Designing a nanobody against an Evansella helix-turn-helix protein

The target is a helix-turn-helix protein from Evansella, possibly one domain of a longer chain. Its site is mostly helical, with adjoining loops, and mixes hydrophobic side chains with charged ones. The binder is a 124-residue nanobody, and numbering runs sequentially along each chain.

Target sequence: MNTKPVLNFSLGKIIRLRRVSKGMKQETLAELADIDVSYISEIETGKRNPTYNVLYHLARALDTYPSEISKEVELDVYDKLEKHS

Starting nanobody: QVQLQESGGGLVQAGGSLRLSCAASGRPISRLTMGWFRQAPGKEREFVAAISGSTGNTYDADSVKGRFAISRDNAKNTVYLQMNSLKPEDTAVYYCAAEDTIRGYTPPDRWDYWGQGTQVTVSS

Predicted starting complex, target first:
Amino acid sequence: MNTKPVLNFSLGKIIRLRRVSKGMKQETLAELADIDVSYISEIETGKRNPTYNVLYHLARALDTYPSEISKEVELDVYDKLEKHS
Amino acid sequence: QVQLQESGGGLVQAGGSLRLSCAASGRPISRLTMGWFRQAPGKEREFVAAISGSTGNTYDADSVKGRFAISRDNAKNTVYLQMNSLKPEDTAVYYCAAEDTIRGYTPPDRWDYWGQGTQVTVSS
Repeated sequence: MNTKPVLNFSLGKIIRLRRVSKGMKQETLAELADIDVSYISEIETGKRNPTYNVLYHLARALDTYPSEISKEVELDVYDKLEKHS
Repeated sequence: QVQLQESGGGLVQAGGSLRLSCAASGRPISRLTMGWFRQAPGKEREFVAAISGSTGNTYDADSVKGRFAISRDNAKNTVYLQMNSLKPEDTAVYYCAAEDTIRGYTPPDRWDYWGQGTQVTVSS
């Protein structure tokens, strides 16, 4: 099973939920994280896998830590991913 | 295929409290992200709070943080919004909404299911 879409979709959803919780438009998050708004849109829709550096700046802009976002993704998807031998 | 029904709205004085309920049918709320939105007259619909079905993590809008709390009862397939320290600016129609928990290829780009709404009016 390809895990990339499941991981990217969970990450994008969590970033979106945290952004809307802060009342931010995507443009505002892009400005605070110093990345293009198209990149934010691609991350939130699961089309783009951000680098750790990008994730760090997103987390800073959202008043959280990369580790908290990663923990949420793991709890969201770990048991839904099929294990392979 | 998911149906959502809100209840618990009404008229309350400023500083008061209300608890909204959203009963879900068609799918267990443990497989959904459940949320509350609100819309005041002449304004855009606004995110209020959400709870992840898979983790139980909550997300609260900064505008209501510390005053509102989302919770759930999986056995009753129901989510709640406890609203404390209500202000006239909290006056709105409150909507329950749900989106699928991530599985496979389905992109998580919007809320799939909505209730009919319940009116909350806060008088000064």

All structures and binding outcomes here come from prediction; none has been measured.

At the start, the nanobody's CDR1 loop touches target Lys13. CDR2 meets target Leu17, Arg18, Glu72, Leu75 and Asp76, while CDR3 covers target Phe9, Lys13, Arg16 and Leu17. The framework reaches target Val20, Ser21 and Lys22. Every substitution is in the binder, and each trial is built on and compared with the best design so far, the current lead.

Trial 1, Glu99Lys + Pro108Lys in CDR3, gives a large predicted loss. In the current lead, Glu99 forms a salt bridge with target Arg16, and Pro108 rests against target Phe9 and Lys13. The variant cannot be placed reliably, perhaps because it brings positive charge to an already positive patch.

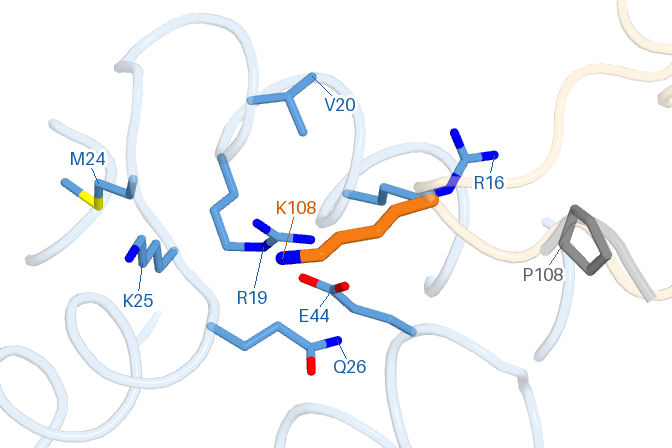
Pro108Lys is overlaid on the earlier pose near target Arg16, Arg19 and Val20, with the old side chain gray, the new one orange and target residues blue. In every panel, a dashed line is a polar contact in that particular model; the description keeps to bonds found in a majority of the models.

Trial 2, Tyr59Arg + Thr101Asp + Pro107Gln, is predicted to be very damaging. Tyr59, in CDR2, normally lies against target Leu17 and Arg18 and hydrogen-bonds to target Glu72; the other replaced residues only graze the target. No dependable pose emerges. Losing the aromatic ring is a plausible cause, though it is not tested alone.

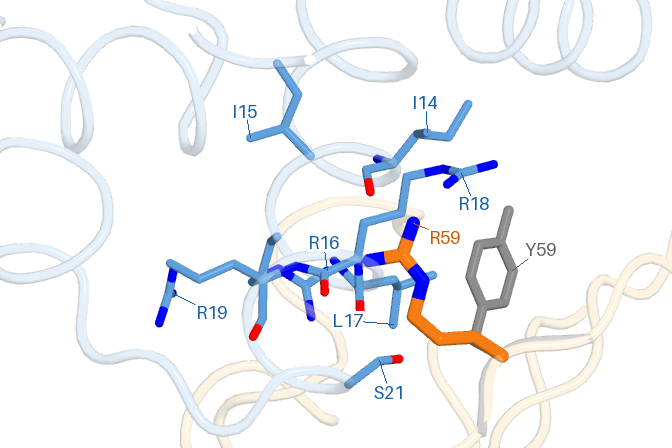
Tyr59Arg is overlaid on the earlier pose near target Leu17, Arg18 and Ser21.

Trial 3, Asn57Arg + Thr101Asp, yields a predicted gain and becomes the current lead. Both positions had made only glancing contact. Now Arg57 in CDR2 forms a salt bridge with target Glu72, despite the like charge of target Arg18 nearby, and Asp101 in CDR3 forms one with target Lys13. Charge complementarity probably helps, and Asp101 now seems an unlikely culprit in trial 2.

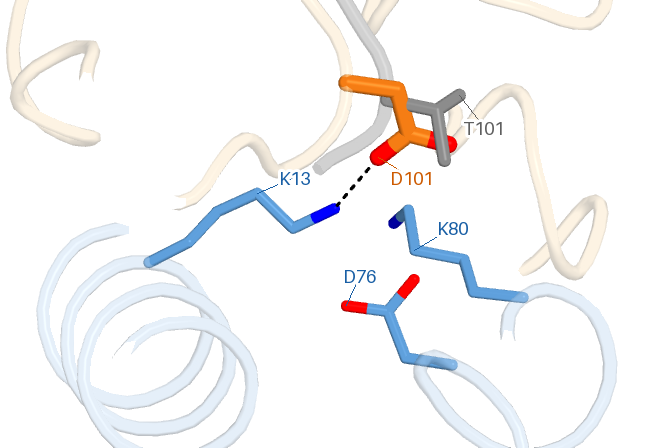
Thr101Asp is shown with target Lys13, Asp76 and Lys80.

In trial 4, Ala50Pro + Glu99Arg + Tyr105Ser brings a large predicted loss. Ala50 only brushes target Leu17, and Tyr105 has no consistent contact in this lead. The variant's pose is uncertain. Arginine at 99 may repel target Arg16, and proline may distort the strand at the base of CDR2.

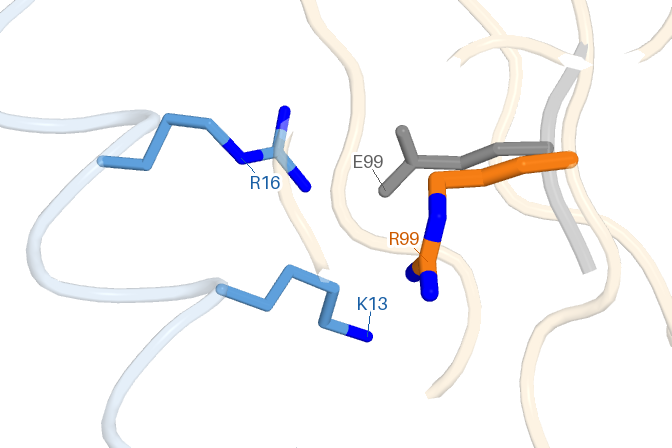
Glu99Arg is overlaid on the earlier pose beside target Lys13 and Arg16.

Trial 5, Thr55Tyr + Tyr59Asn + Pro108Leu, is predicted to be severely damaging. Tyr55 keeps contact with target Leu75 but not Asp76. Asn59 still touches target Leu17 but gives up Arg18 and Glu72, and Leu108 leaves target Phe9. The binder shifts and its Ser54 loses a hydrogen bond to target Asp76, suggesting that CDR2 fits less well.

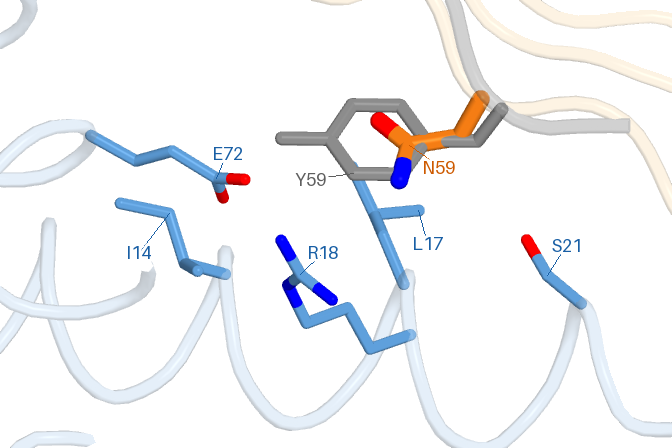
Tyr59Asn is shown with target Leu17, Arg18 and Glu72.

For trial 6, Arg57Tyr + Glu99Tyr, the predicted loss is large. Tyr57 lies against target Glu72 and Leu75, while Tyr99 only skims target Lys13 and Leu17. The salt bridges to target Glu72 and Arg16 disappear, and the pose moves, putting binder Arg103 near the like charge of target Lys80. New hydrogen bonds elsewhere apparently do not compensate.

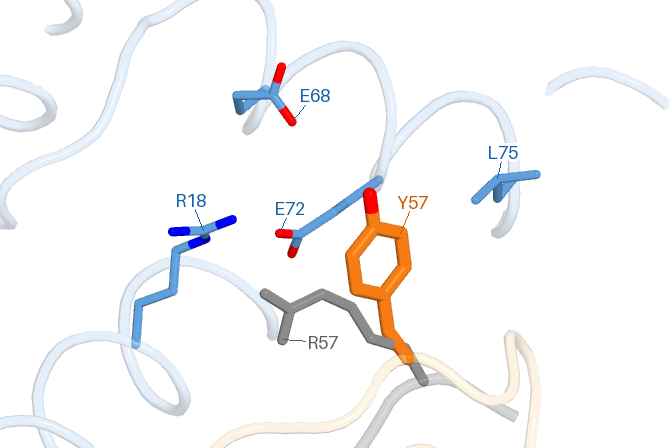
Arg57Tyr is shown with target Arg18, Glu72 and Leu75.

Trial 7, Tyr59Pro + Glu99Ser + Ile102Val, also produces a large predicted loss. It removes the ring over target Leu17 and the charge facing target Arg16, and trims a side chain that hardly reaches target Phe9. No reliable complex is modelled, so the damage cannot be apportioned.

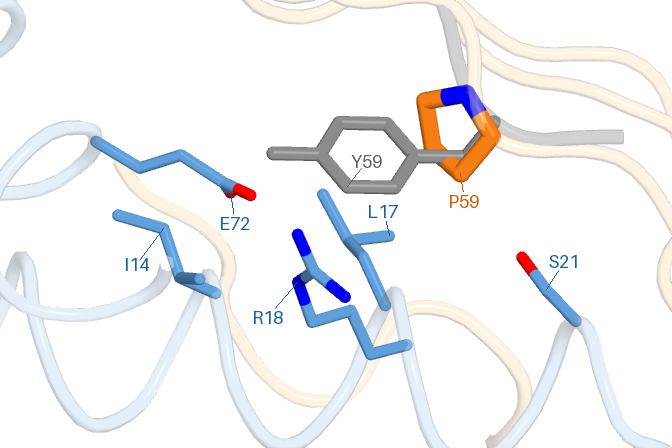
Tyr59Pro is overlaid on the earlier pose near target Leu17, Arg18 and Glu72.

Trial 8, Ser54Thr + Tyr59Arg + Tyr105Asp, is predicted to be highly damaging. It alters the serine that bonds to target Asp76 and again swaps the ring at 59 for a positive charge near target Arg18. The pose is uncertain, as in trial 2, which strengthens the suspicion that arginine suits position 59 poorly.

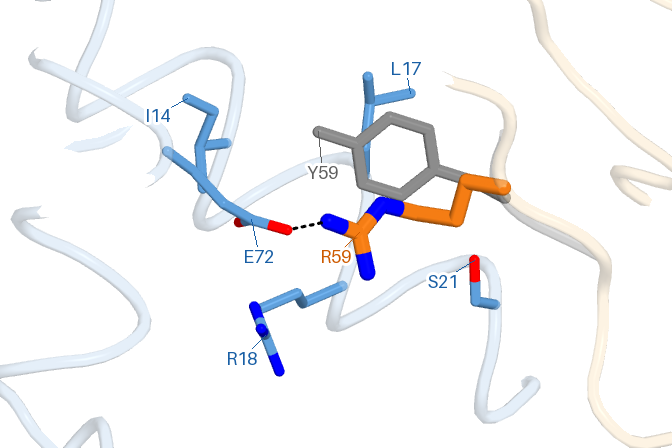
Tyr59Arg is shown with target Leu17, Arg18 and Glu72.

With Ser54Asp + Asp101Lys, trial 9 shows a large predicted loss. The current lead pairs Ser54 with target Asp76 and Asp101 with target Lys13. Each substitution would set like charges face to face, which may explain why the variant finds no convincing pose.

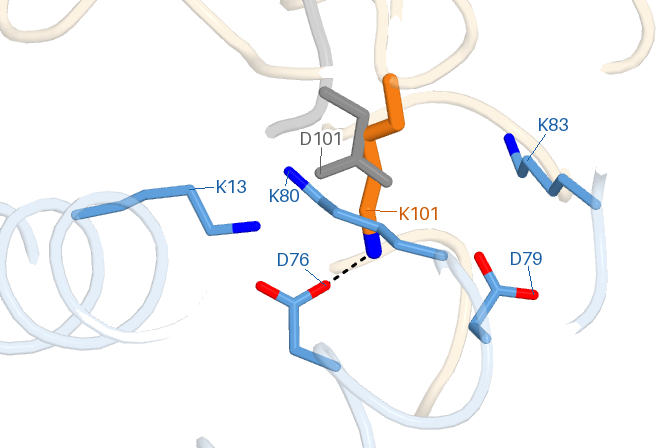
Asp101Lys is shown with target Lys13, Asp76 and Lys80.

Trial 10, Gly104Glu + Arg110Gly in CDR3, is predicted to be advantageous and is carried forward. Glu104 grazes target Phe9 as glycine did, and Gly110 brushes target Arg16 where arginine had no stable contact. Elsewhere, binder Thr33 and Glu99 gain contact with target Lys13 and binder Phe47 with target Leu17, while Tyr59 leaves target Arg18. Direct contacts explain little, but a more negative loop may suit this positive surface.

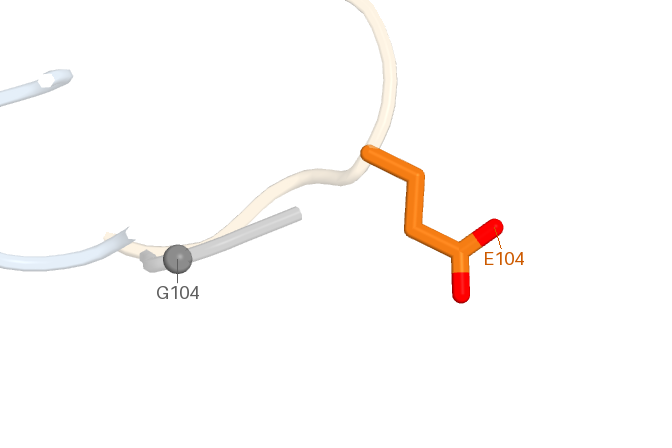
Gly104Glu is shown with the old binder overlaid on the new pose and no target residue near enough to draw.

Trial 11, Glu99Ile + Ile102Gly + Thr106Ala, makes a predicted gain and becomes the current lead. Ile99 gives up the salt bridge to target Arg16 but packs against target Phe9 as well as Lys13. Gly102 replaces a side chain with no lasting contact. Ala106 stays against target Thr45 and adds a backbone-to-backbone hydrogen bond with it. Binder Arg103 and Glu104 settle onto target Phe9 and Pro5 respectively, and Ser54 bonds to the backbone of target Asp76. The salt bridge is therefore dispensable here, perhaps because CDR3 packs more closely.

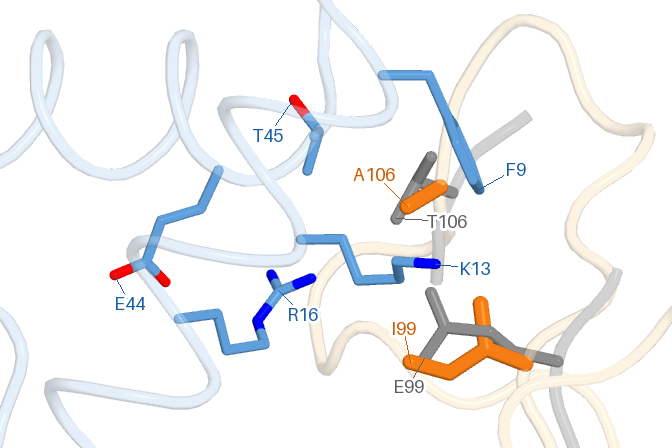
Thr106Ala and Glu99Ile are shown with target Phe9, Lys13, Arg16 and Thr45.

Trial 12, Arg57Gly + Asp101Gly, is predicted to be damaging. The salt bridges to target Glu72 and Lys13 vanish, as do the hydrogen bonds from position 101 to target Lys80 and from Ser54 to the target Asp76 backbone. This mirrors trial 3 and supports the value of the charged pair, without separating its members.

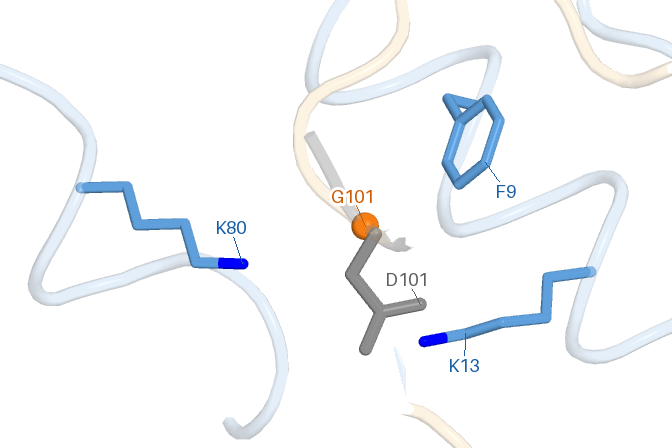
Asp101Gly is shown with target Phe9, Lys13 and Lys80.

In trial 13, Tyr59Phe + Asp109Phe leads to a large predicted loss. Phe59 covers target Leu17 and Arg18 but lacks the hydroxyl that bonded to target Glu72. Phe109 loses aspartate's faint contact with target Arg16, and neighbouring Pro108 loses its backbone hydrogen bond to that arginine. Either the missing hydroxyl or a disturbed CDR3 could be responsible.

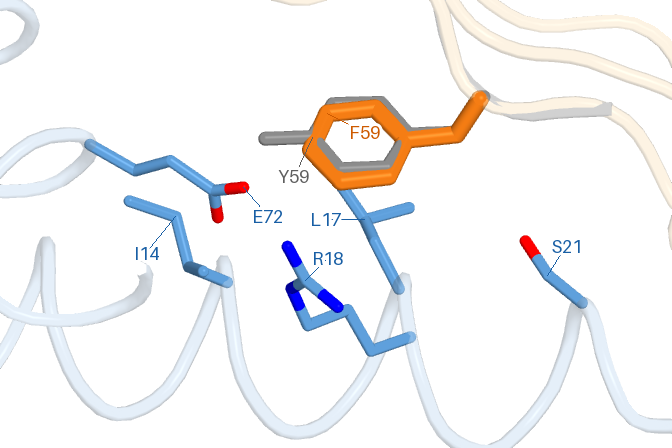
Tyr59Phe is shown with target Leu17, Arg18 and Glu72.

Trial 14, Arg57Thr + Tyr59Ser + Arg103Gln, is predicted to be strongly damaging. It replaces both side chains that bond to target Glu72, along with one lying on target Phe9. The model cannot settle on a pose, plausibly because the shorter residues weaken both CDR2 and CDR3 contacts.

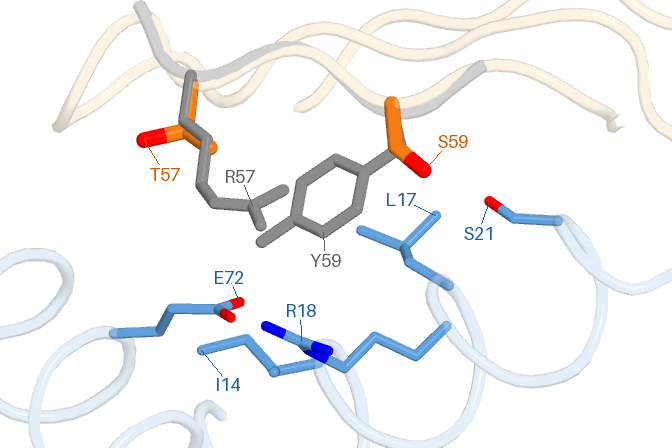
Tyr59Ser and Arg57Thr are overlaid on the earlier pose near target Leu17, Arg18 and Glu72.

Trial 15, Thr33Tyr + Tyr59Ile + Pro108Glu, results in a large predicted loss. Tyr33, in CDR1, trades a hydrogen bond to target Lys13 for packing on target Lys13 and Leu17. Ile59 touches target Leu17, Arg18 and Ser21 but cannot bond to Glu72. Glu108 keeps the backbone bond to target Arg16 and adds a bond to target Ser41, while binder Ser54 and Thr55 release target Asp76 and Leu75. The added contacts apparently do not make up for those lost.

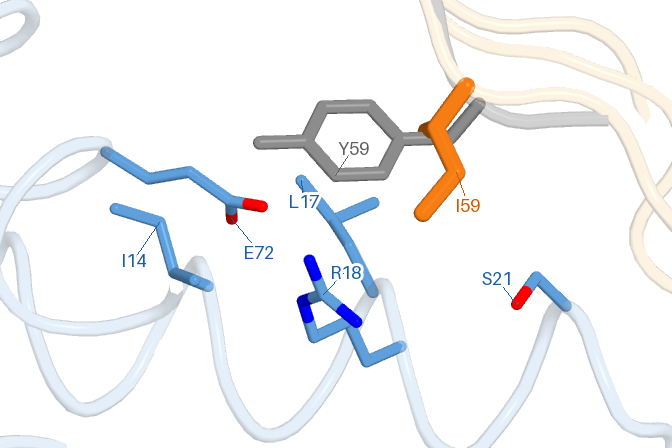
Tyr59Ile is shown with target Leu17, Arg18, Ser21 and Glu72.

Trial 16, Tyr59Trp + Pro108Arg, is predicted to be tolerated, with essentially no change, so the current lead stays. Trp59 still covers target Leu17, and Arg108 keeps the backbone bond to target Arg16. The bond from 59 to target Glu72 is gone, as are the Ser54 and Thr55 contacts with target Asp76 and Leu75. Those losses alone thus seem insufficient to explain trials 13 and 15, although the larger ring may compensate here.

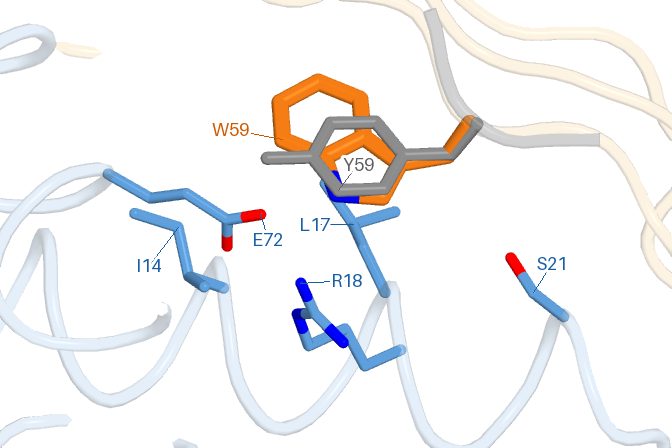
Tyr59Trp is shown with target Leu17, Arg18 and Glu72.

Trial 17, Gly102Arg + Ala106Thr, gives a predicted loss. Arg102 loses glycine's light touch on target Lys80, and Thr106 leaves target Thr45, merely grazing target Phe9. Binder Tyr105 comes off target Gly46, and the framework's Glu44 loses a salt bridge to target Lys25. Smaller residues may let CDR3 approach the target more closely.

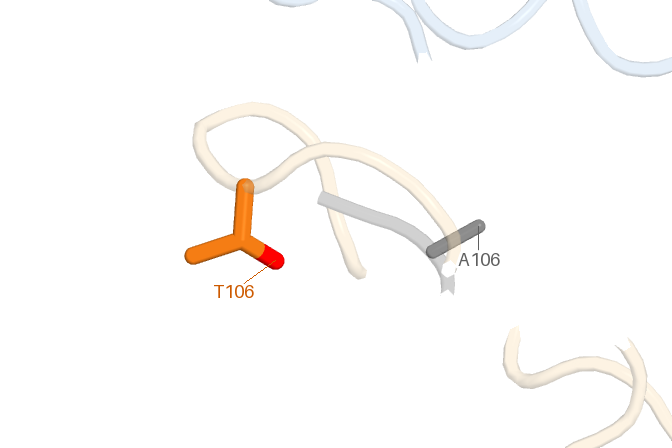
Ala106Thr is shown with the old binder overlaid on the new pose and no target residue near enough to draw.

Trial 18, Arg57Ile + Arg103Phe + Ala106Phe, is predicted to be damaging. Ile57 cannot form the salt bridge to target Glu72, and Phe103 scarcely reaches target Phe9. Phe106 spreads over target Phe9, Lys13, Glu44 and Thr45 but loses the backbone bond. Binder Glu104 and Tyr105 leave target Pro5, Gly46 and Lys47, suggesting that the bulk displaces the loop.

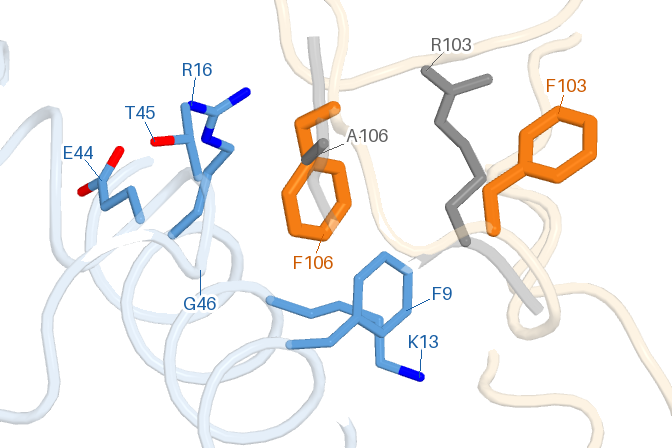
Ala106Phe and Arg103Phe are shown with target Phe9, Lys13, Glu44 and Thr45.

The best design overall is that of trial 11, a large predicted gain over the start with a confidently modelled interface. It carries Asn57Arg + Glu99Ile + Thr101Asp + Ile102Gly + Gly104Glu + Thr106Ala + Arg110Gly.

Final nanobody: QVQLQESGGGLVQAGGSLRLSCAASGRPISRLTMGWFRQAPGKEREFVAAISGSTGRTYDADSVKGRFAISRDNAKNTVYLQMNSLKPEDTAVYYCAAIDDGREYAPPDGWDYWGQGTQVTVSS

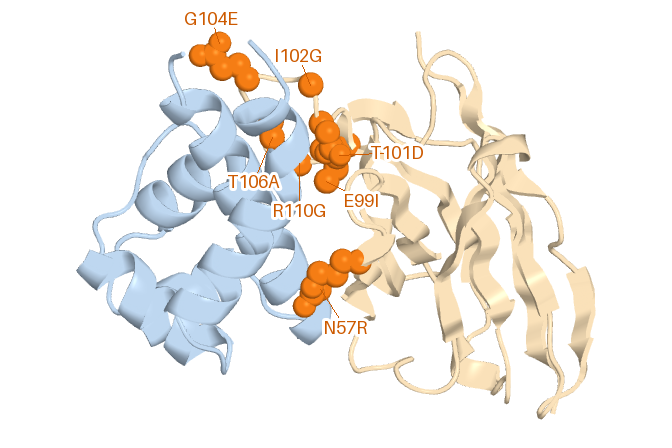
The whole final complex is shown with the target pale blue, the binder pale orange and side chains that differ from the start as orange spheres.

What does this target want? Since substitutions always come in groups, preferences at single positions remain inferences. In CDR2, the predictions favor arginine at 57 facing target Glu72, tyrosine or possibly tryptophan at 59 over target Leu17, and serine at 54 beside target Asp76. Binder Phe47 and Trp111 complete the hydrophobic cover of target Leu17.

In CDR3, they favor isoleucine at 99 against target Phe9 and Lys13, and aspartate at 101 paired with that lysine, which binder Thr33 also hydrogen-bonds. They favor small residues at 102 and 106, a more negative loop through Glu104 and Gly110, and backbone bonds from 106 to target Thr45 and from 108 to target Arg16. They disfavor positive charge at 99 or 101, an acid at 54, non-aromatic residues at 59, and extra bulk where CDR3 approaches target Thr45.